# Side-chain requirements of a nanobody interface with CbiX

The site studied on the cobalamin biosynthesis protein CbiX, from Verrucomicrobiota, posed a mixed chemical problem. Its helical and strand surfaces placed aromatic rings and prolines, which favor burial, beside acidic groups, which are costly to remove from water without a polar partner.

Target sequence: MQRKVGVVVFTHGSRVPAGNAPLLRLVEQLRQRLGTDHIEPCFMELGRPPIPAALKKLVRHGCTHIYGYALFLVPGSHLTEDIPFIFAQTLKKHPGVTWEISPALLHDPQMVEFVARHIAPVLGRE

Starting nanobody sequence: QVQLQESGGGLVQAGDSLRLSCTTSGSTFSIGGMGWFRQAPGEEREFGASITSSGITNYADSVKGRFTISRDNAKNTVYLQMNSLKAEDTAVYYCAASVRRADSGGLLKLYWGQGTQVTVSS

Here is the predicted structure of the unmutated complex.
């Protein structure tokens, strides 16, 4: 069976709807940039759609592997520790679907370079 | 590798209590949430309870008020105290832990034990 990868991009969410719009725009841009419609936005608590809905949508579209991109700056232990259980529970009827979840953003070594690019000009450096 | 080992299952009567335990061992970057799923014959593995490293708990509606999850972080052990057991609690109980491993670039995955049988007779 050929592997078909779906992506969920998720964050905690905001009670203020305008606070959730940036994630939705990011995912639309990612779909265009990467040439795939199998990227879904979702929110852990405060926004729509919730994580289970996005996972179910990707499975309905035939995805056999789901990459969870956790768009959290830091890994809040409460939030990141619960997410794997949400995935396992949601996907319980699809044991052939595999999944994994990204590191938090500050664990990515490219984060140093990204922030340095913004700070260097202010310090008069390249 | 990460290994999870359950213990404490067995045969009990309806209304009885039982305590399960599960110890996580092996080389890990960090152990996050721990919890229990259960699988009755012919059914899918279903969430029962979870607890974070800081002690925040979550329970399925079917067990809330009867089951209590706890953990001992120094021993990497999670416990499930099951009170007022019912025949419908009969299942294989699987321990689960969320773990980040250094050798996987810090990807977060869920690891499972082999399961322990709990049988509740009337």
């Amino acid at each position: 069976m050929q592997r078909k990868v779906g992506v969920v991009v998720f964050t905690h969410g905001s009670r203020v709807p305008a606070g959730n719009a940036p994630l939705l725009r990011l995912v639309e841009q990612l779909r265009q940039r990467l040439g795939t419609d199998h990227i879904e936005p979702c929110f852990m608590e405060l926004g729509r759609p919730p994580i289970p809905a996005a996972l179910k949508k990707l499975v309905r579209h035939g995805c056999t592997h789901i990459y969870g991109y956790a768009l959290f700056l830091v890994p809040g232990s409460h939030l990141t520790e619960d997410i794997p259980f949400i995935f396992a529970q949601t996907l319980k009827k699809h044991p052939g679907v595999t999944w994994e979840i990204s590191p938090a953003l500050l664990h990515d070594p490219q984060m140093v370079e990204f922030v340095a690019r913004h700070i260097a000009p202010v310090l008069g450096r390249e | 590798q990460v290994q999870l080992q359950e213990s404490g299952g067995g045969l009990v009567q309806a209304g009885d209590s039982l305590r399960l335990s599960c110890t996580t061992s092996g080389s890990t970057f960090s152990i996050g949430g721990m919890g229990w799923f259960r699988q009755a014959p012919g059914e899918e593995r279903e969430f029962g309870a979870s607890i974070t490293s800081s002690g925040i708990t979550n329970y399925a509606d079917s067990v809330k008020g009867r089951f209590t999850i706890s953990r001992d972080n120094a021993k990497n052990t999670v416990y499930l105290q099951m009170n007022s057991l019912k025949a419908e609690d009969t299942a294989v109980y699987y321990c689960a832990a969320s773990v980040r491993r250094a050798d996987s670039g810090g990807l977060l995955k869920l690891y499972w034990g082999q399961g322990t049988q709990v049988t509740v007779s009337s």

Residues were numbered sequentially along each chain, without an antibody numbering scheme. All structures and binding changes were computed rather than measured, and came from a structure prediction model's assessment of each interface. Each mutant was built on and compared with the baseline, the best design up to that point.

## 1. N58R

N58, in the binder's CDR2 loop, had no stable contact with the target. Its mutation to arginine was predicted to boost binding, and the mutant became the baseline. R58 formed a salt bridge with target D82, although binder F47 lost contact with target F85. The longer, cationic side chain probably reached an acid that asparagine had left unpaired.

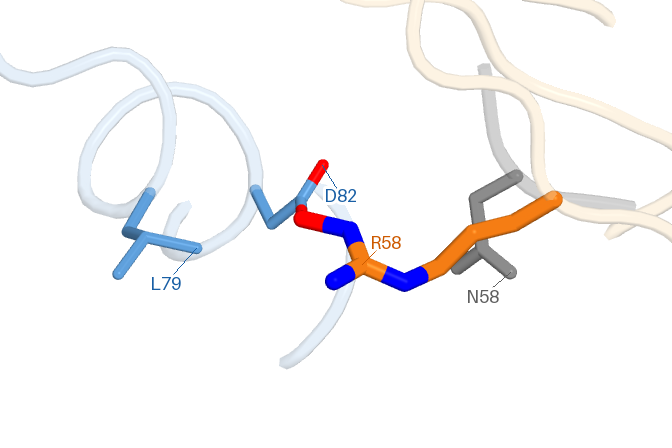
N58R beside target L79 and D82, with the old side chain in gray, the new one in orange and target residues in blue. These views use one predicted model apiece and draw its polar contacts as dashes; the discussion ignores those that don't recur across predictions.

## 2. R100K and G106S

In CDR3, R100 hydrogen-bonded to the backbone of target S102, while G106 grazed target S102, P103 and A104. The double mutant scored far below the baseline and was set aside. K100 paired with target E81 instead, and binder E44 and E46 lost their contacts with target K92. Redirecting the charge or restricting the flexible glycine position may have disturbed the loop.

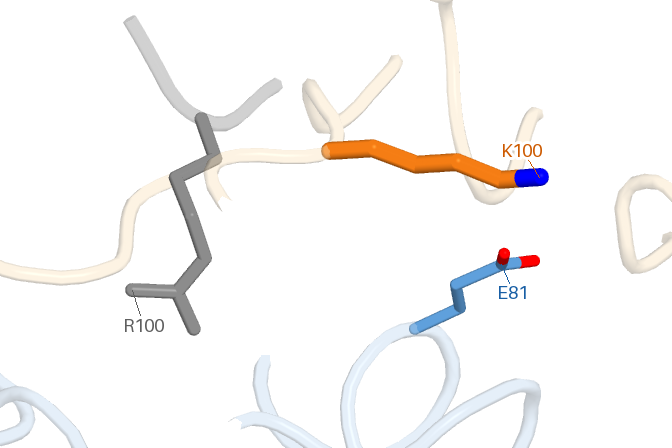
R100K near target E81, with the old binder laid onto the new pose.

## 3. G32Y, S54R and G106D

Binder G32 and S54 lightly touched target E81 and H78, respectively, and G106 skirted the target loop around P103. The predicted effect was strongly negative, and the baseline stood. The mutant could not be placed reliably, so no contacts explained the result.

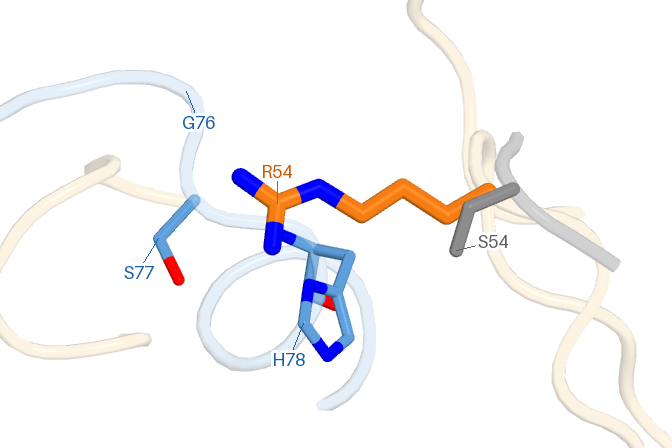
S54R near target G76, S77 and H78, with the mutant laid onto the baseline pose.

## 4. R100E, G105F and L108I

Binder R100 bonded to the target S102 backbone, G105 brushed target P103, and L108 lay against target P84 and I101, pairing backbones with the latter. Together the mutations were expected to reduce affinity greatly and were not kept. I108 retained the backbone bond but exchanged target P84 for L79, while binder E100 met target P75 and F105 bonded through its backbone to target H107. Binder L110 also left P84, suggesting that the new contacts cost CDR3 its fit against the helix.

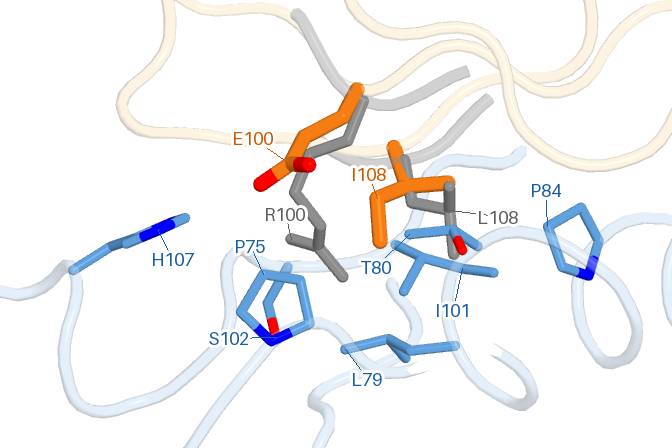
L108I and R100E among target P75, L79, P84, I101 and S102.

## 5. S53T

S53 in CDR2 hydrogen-bonded to target E81 through both backbone and side chain. Threonine scored about level with the baseline, which was retained. T53 preserved both bonds, as its hydroxyl allowed, and its added packing against E81 apparently counted for little.

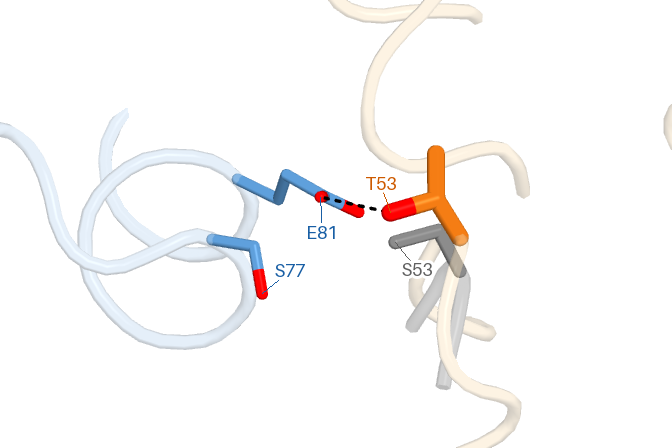
S53T beside target S77 and E81.

## 6. L110R

L110 in CDR3 nestled against target P84, F85 and W99. Arginine was predicted to diminish binding sharply and was discarded. No dependable pose emerged, but the likely cause was the cost of forcing a charged group into this nonpolar patch.

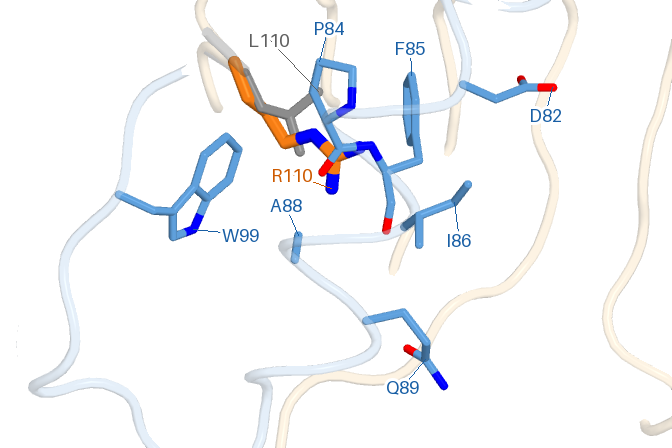
L110R near target P84, F85 and W99, with the mutant laid onto the baseline pose.

## 7. S54L

S54 in CDR2 made only glancing contact with target H78. With leucine, the predicted effect was neutral, and serine stayed. Binder L54 and T52 both packed against H78, and F47 regained target F85, so added contact did not by itself ensure a gain.

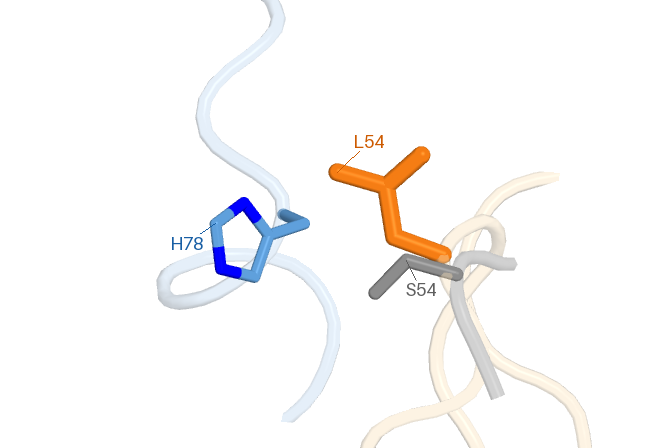
S54L beside target H78.

## 8. L108Q

Binder L108 covered target P84 and I101 and shared a backbone hydrogen bond with I101. The glutamine mutant scored below the baseline and was dropped. Q108 merely brushed target W99, while binder L107 took over the bond to I101 and left target S102 and P103. The polar amide probably suited the nonpolar surface poorly, letting the loop slip by a residue.

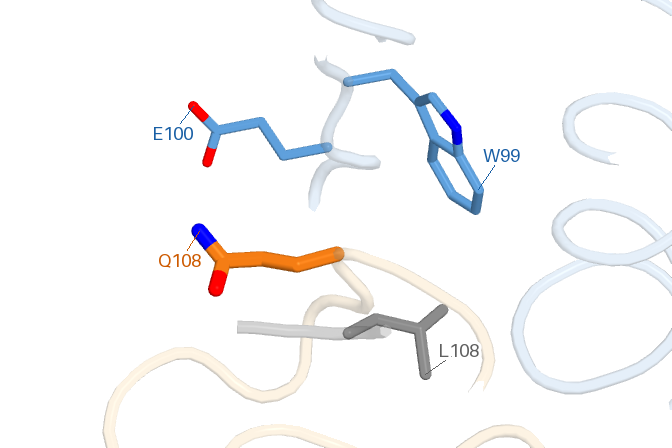
L108Q near target W99 and E100, with the old binder laid onto the new pose.

## 9. S53T, L107I and K109R

Binder S53 bonded to target E81, L107 rested on target S102 and P103, and K109 scarcely reached target E100. The combination was expected to enhance affinity, and all three mutations entered the baseline. R109 formed a salt bridge with E100, I107 packed against target Y67, E100 and P103, and binder F47 recovered target F85. Since S53T alone had been neutral, the CDR3 pair probably supplied the gain by fitting the target's strands better, though neither mutation was isolated.

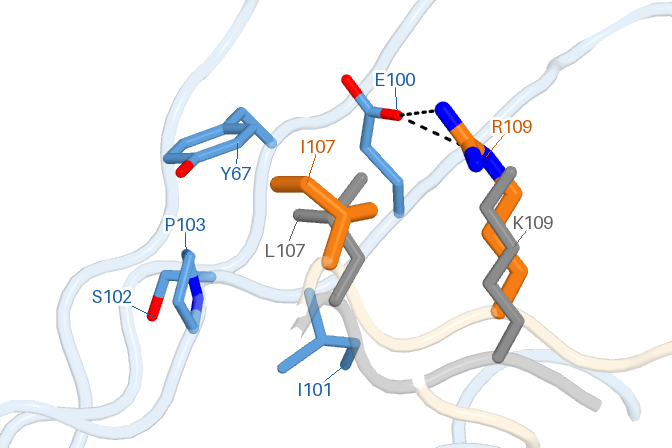
L107I and K109R with target Y67, E100, S102 and P103.

## 10. S98W, I107M and L108M

In CDR3, S98 touched target P84, I107 lay on target Y67, E100 and P103, and L108 held target P84 and I101. The predicted effect was large and negative, leaving the baseline in place. W98 reached target F85 and both methionines found packing partners, but the pose shifted and binder F37 lost target F85 and Q89. Added bulk may have levered the framework off the helix.

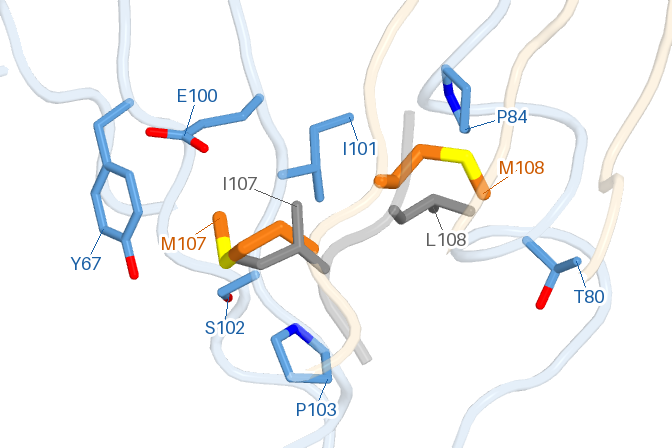
I107M and L108M among target Y67, T80, P84, E100 and I101.

## 11. I56S and S98G

I56 in CDR2 leaned on target H78, and S98 in CDR3 on target P84. Shortening both was predicted to boost binding, and this mutant became the baseline. Neither new residue kept a persistent target contact, so the contacts did not explain the gain. Relief of crowding was one possibility.

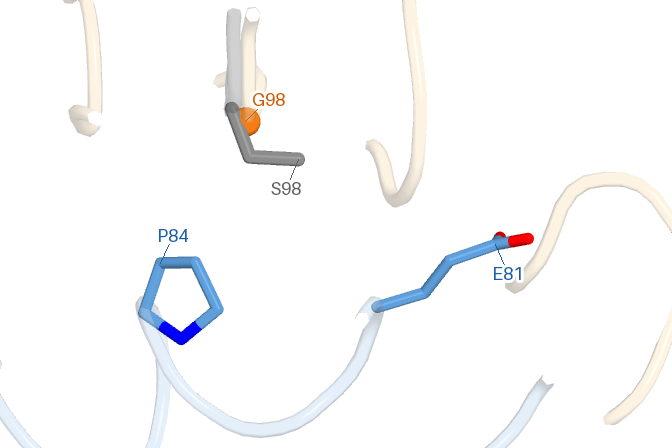
S98G near target E81 and P84.

## 12. G32K, S50N and I107P

Binder G32 grazed target E81, S50 touched target F85, and I107 spanned target Y67, E100 and P103. This mutant was expected to reduce affinity and was not adopted. K32 packed against E81 and N50 added a hydrogen bond to target D82, but P107 retained only E100. The lost packing or proline's rigid backbone may have outweighed the additions.

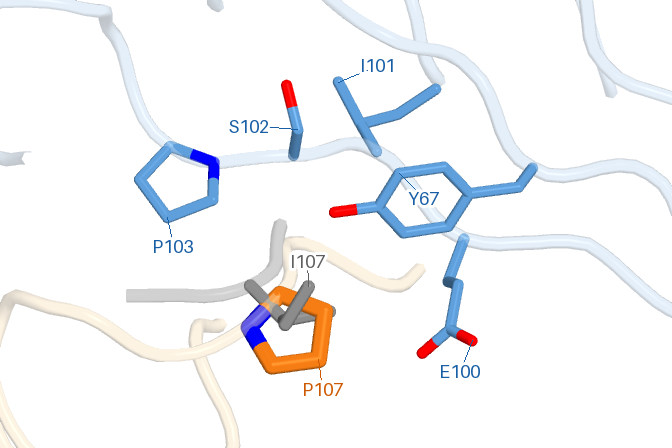
I107P beside target Y67, E100 and P103.

## 13. S56F, G106S and L110P

Binder S56 had no lasting partner, G106 brushed target S102 and P103, and L110 sat against target P84, F85 and W99. The mutant scored far below the baseline and went no further. F56 reached target H78 and P110 kept leucine's partners, yet binder R100 lost its bond to S102 and I107 left target Y67 and E100. Backbone restrictions at binder positions 106 or 110 could have distorted CDR3.

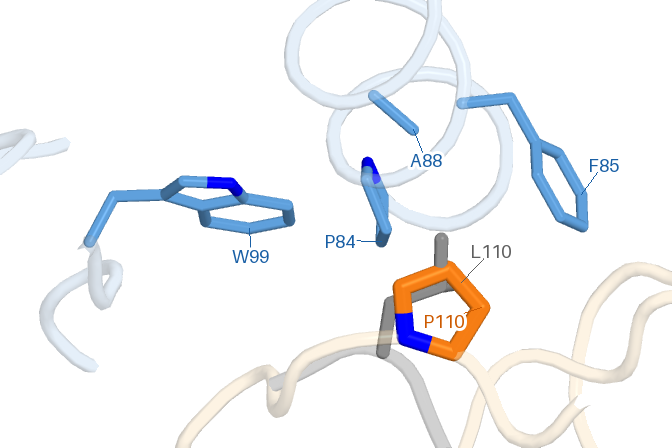
L110P with target P84, F85, A88 and W99.

## 14. R58K and I107H

Binder R58 formed the salt bridge to target D82, and I107 contacted target Y67, E100 and P103. Predicted binding was essentially unchanged, as was the baseline. K58 touched D82 without a salt bridge, while H107 kept isoleucine's partners and hydrogen-bonded to Y67. The two effects may have been small or may have cancelled.

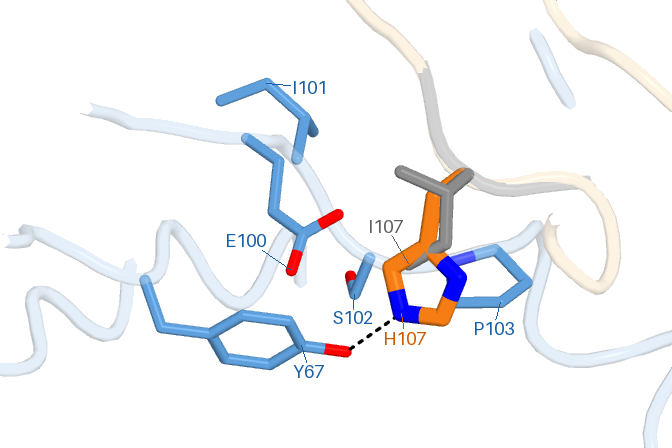
I107H beside target Y67, E100 and P103.

## 15. R58K

Binder R58, the partner of target D82, was next mutated alone. Lysine was expected to leave affinity about the same, and arginine remained. Here K58 both packed against D82 and formed the salt bridge, suggesting that either long cationic side chain could serve.

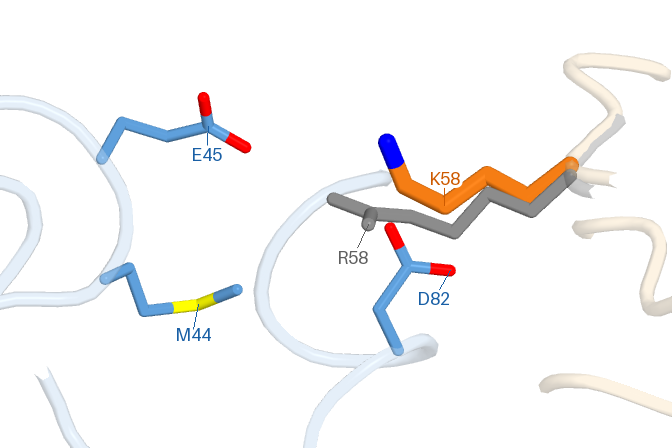
R58K near target M44, E45 and D82.

## 16. I107V

Binder I107 lay across target Y67, E100 and P103. The valine mutant scored on a par with the baseline and did not replace it. The shorter side chain lost Y67 but kept E100 and P103, implying that the tyrosine contact was dispensable.

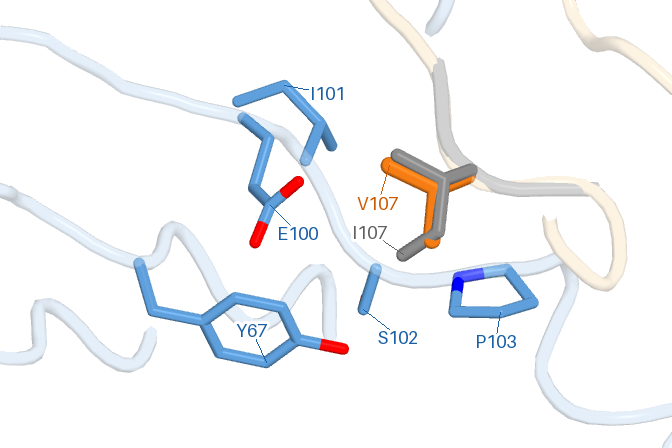
I107V beside target Y67, E100 and P103.

## 17. M34W, T53K and R58Y

M34 in CDR1 hardly touched target F85, whereas binder T53 and R58 engaged target E81 and D82, respectively. The mutations were predicted to diminish binding greatly and were rejected. W34 stayed marginal, K53 lost E81, and Y58 replaced the salt bridge with a hydrogen bond and packing. Poorer pairing with the adjacent acids probably contributed, as may the loss of framework contacts with target Q89 and K92.

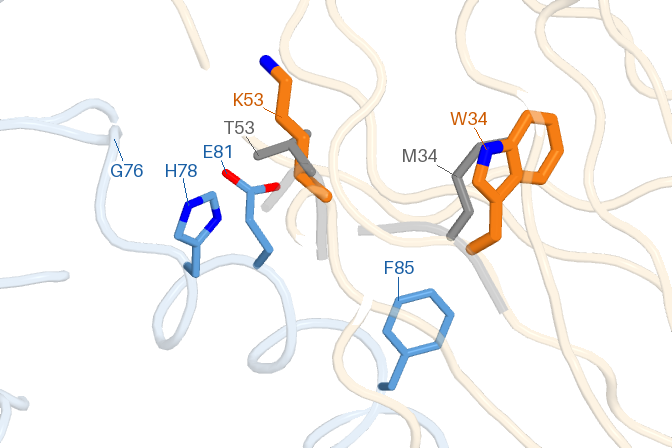
T53K and M34W near target H78, E81 and F85.

## 18. G33D, I107V and L110N

Binder G33 grazed target E81 and F85, I107 covered target Y67, E100 and P103, and L110 occupied the target patch of P84, F85 and W99. The predicted effect was strongly negative, and the baseline was kept. In a shifted pose, N110 hydrogen-bonded to the W99 backbone, V107 paired backbones with target I101, and binder F37 lost F85. Because I107V alone had been neutral, the likelier causes were the polar residue at 110 and the placement of D33 near the like-charged E81.

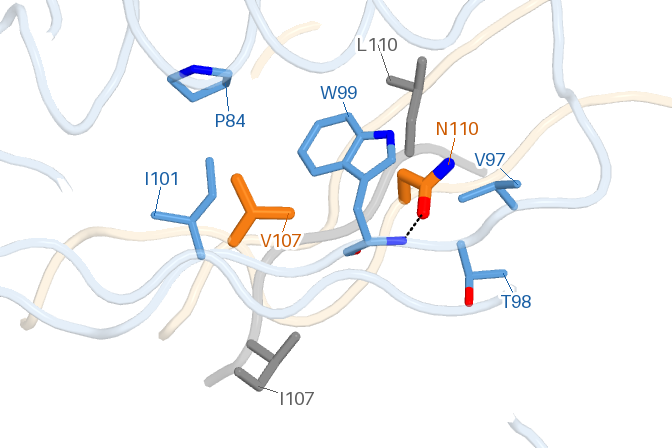
I107V and L110N near target P84, W99 and I101, with the old binder laid onto the new pose.

## The final design and the preferences of the site

The best design was mutant 11, which carried S53T, I56S, N58R, S98G, L107I and K109R. It scored far above the starting nanobody, and its interface was predicted with confidence.

Final sequence: QVQLQESGGGLVQAGDSLRLSCTTSGSTFSIGGMGWFRQAPGEEREFGASITTSGSTRYADSVKGRFTISRDNAKNTVYLQMNSLKAEDTAVYYCAAGVRRADSGGILRLYWGQGTQVTVSS

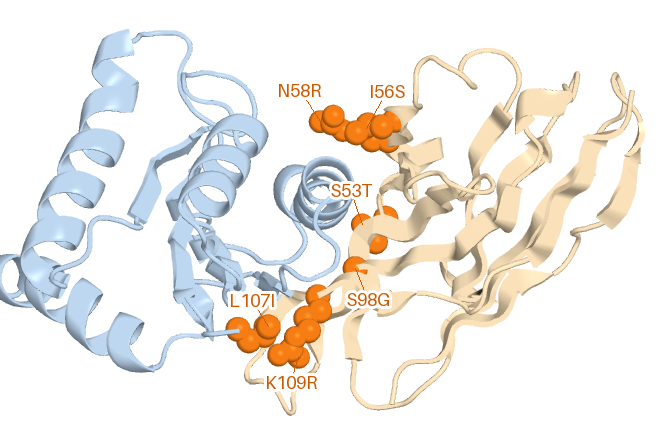
The final complex, with the target in pale blue, the binder in pale orange and side chains that differ from the start as orange spheres.

The predictions favored a nonpolar center, with binder leucines at 108 and 110 covering target P84, F85, W99 and I101, and the L108 backbone bonded to I101. Framework F37, F47 and W112 lay along the target helix, and binder E44 and E46 met target K92, although none of these was varied.

Around that center, the predictions favored partners for the target's acids: serine or threonine at binder 53 for E81, arginine or lysine at 58 for D82, and possibly arginine at 109 for E100. Binder position 107 accepted isoleucine, valine or, alongside R58K, histidine, and small residues at 56 and 98 were favored as a pair.

The clearest changes to avoid were polar or charged replacements for the two leucines. On the weaker evidence of combined mutations, the predictions also disfavored proline at binder 107 or 110, bulk at 98, and replacement of R100 or G106.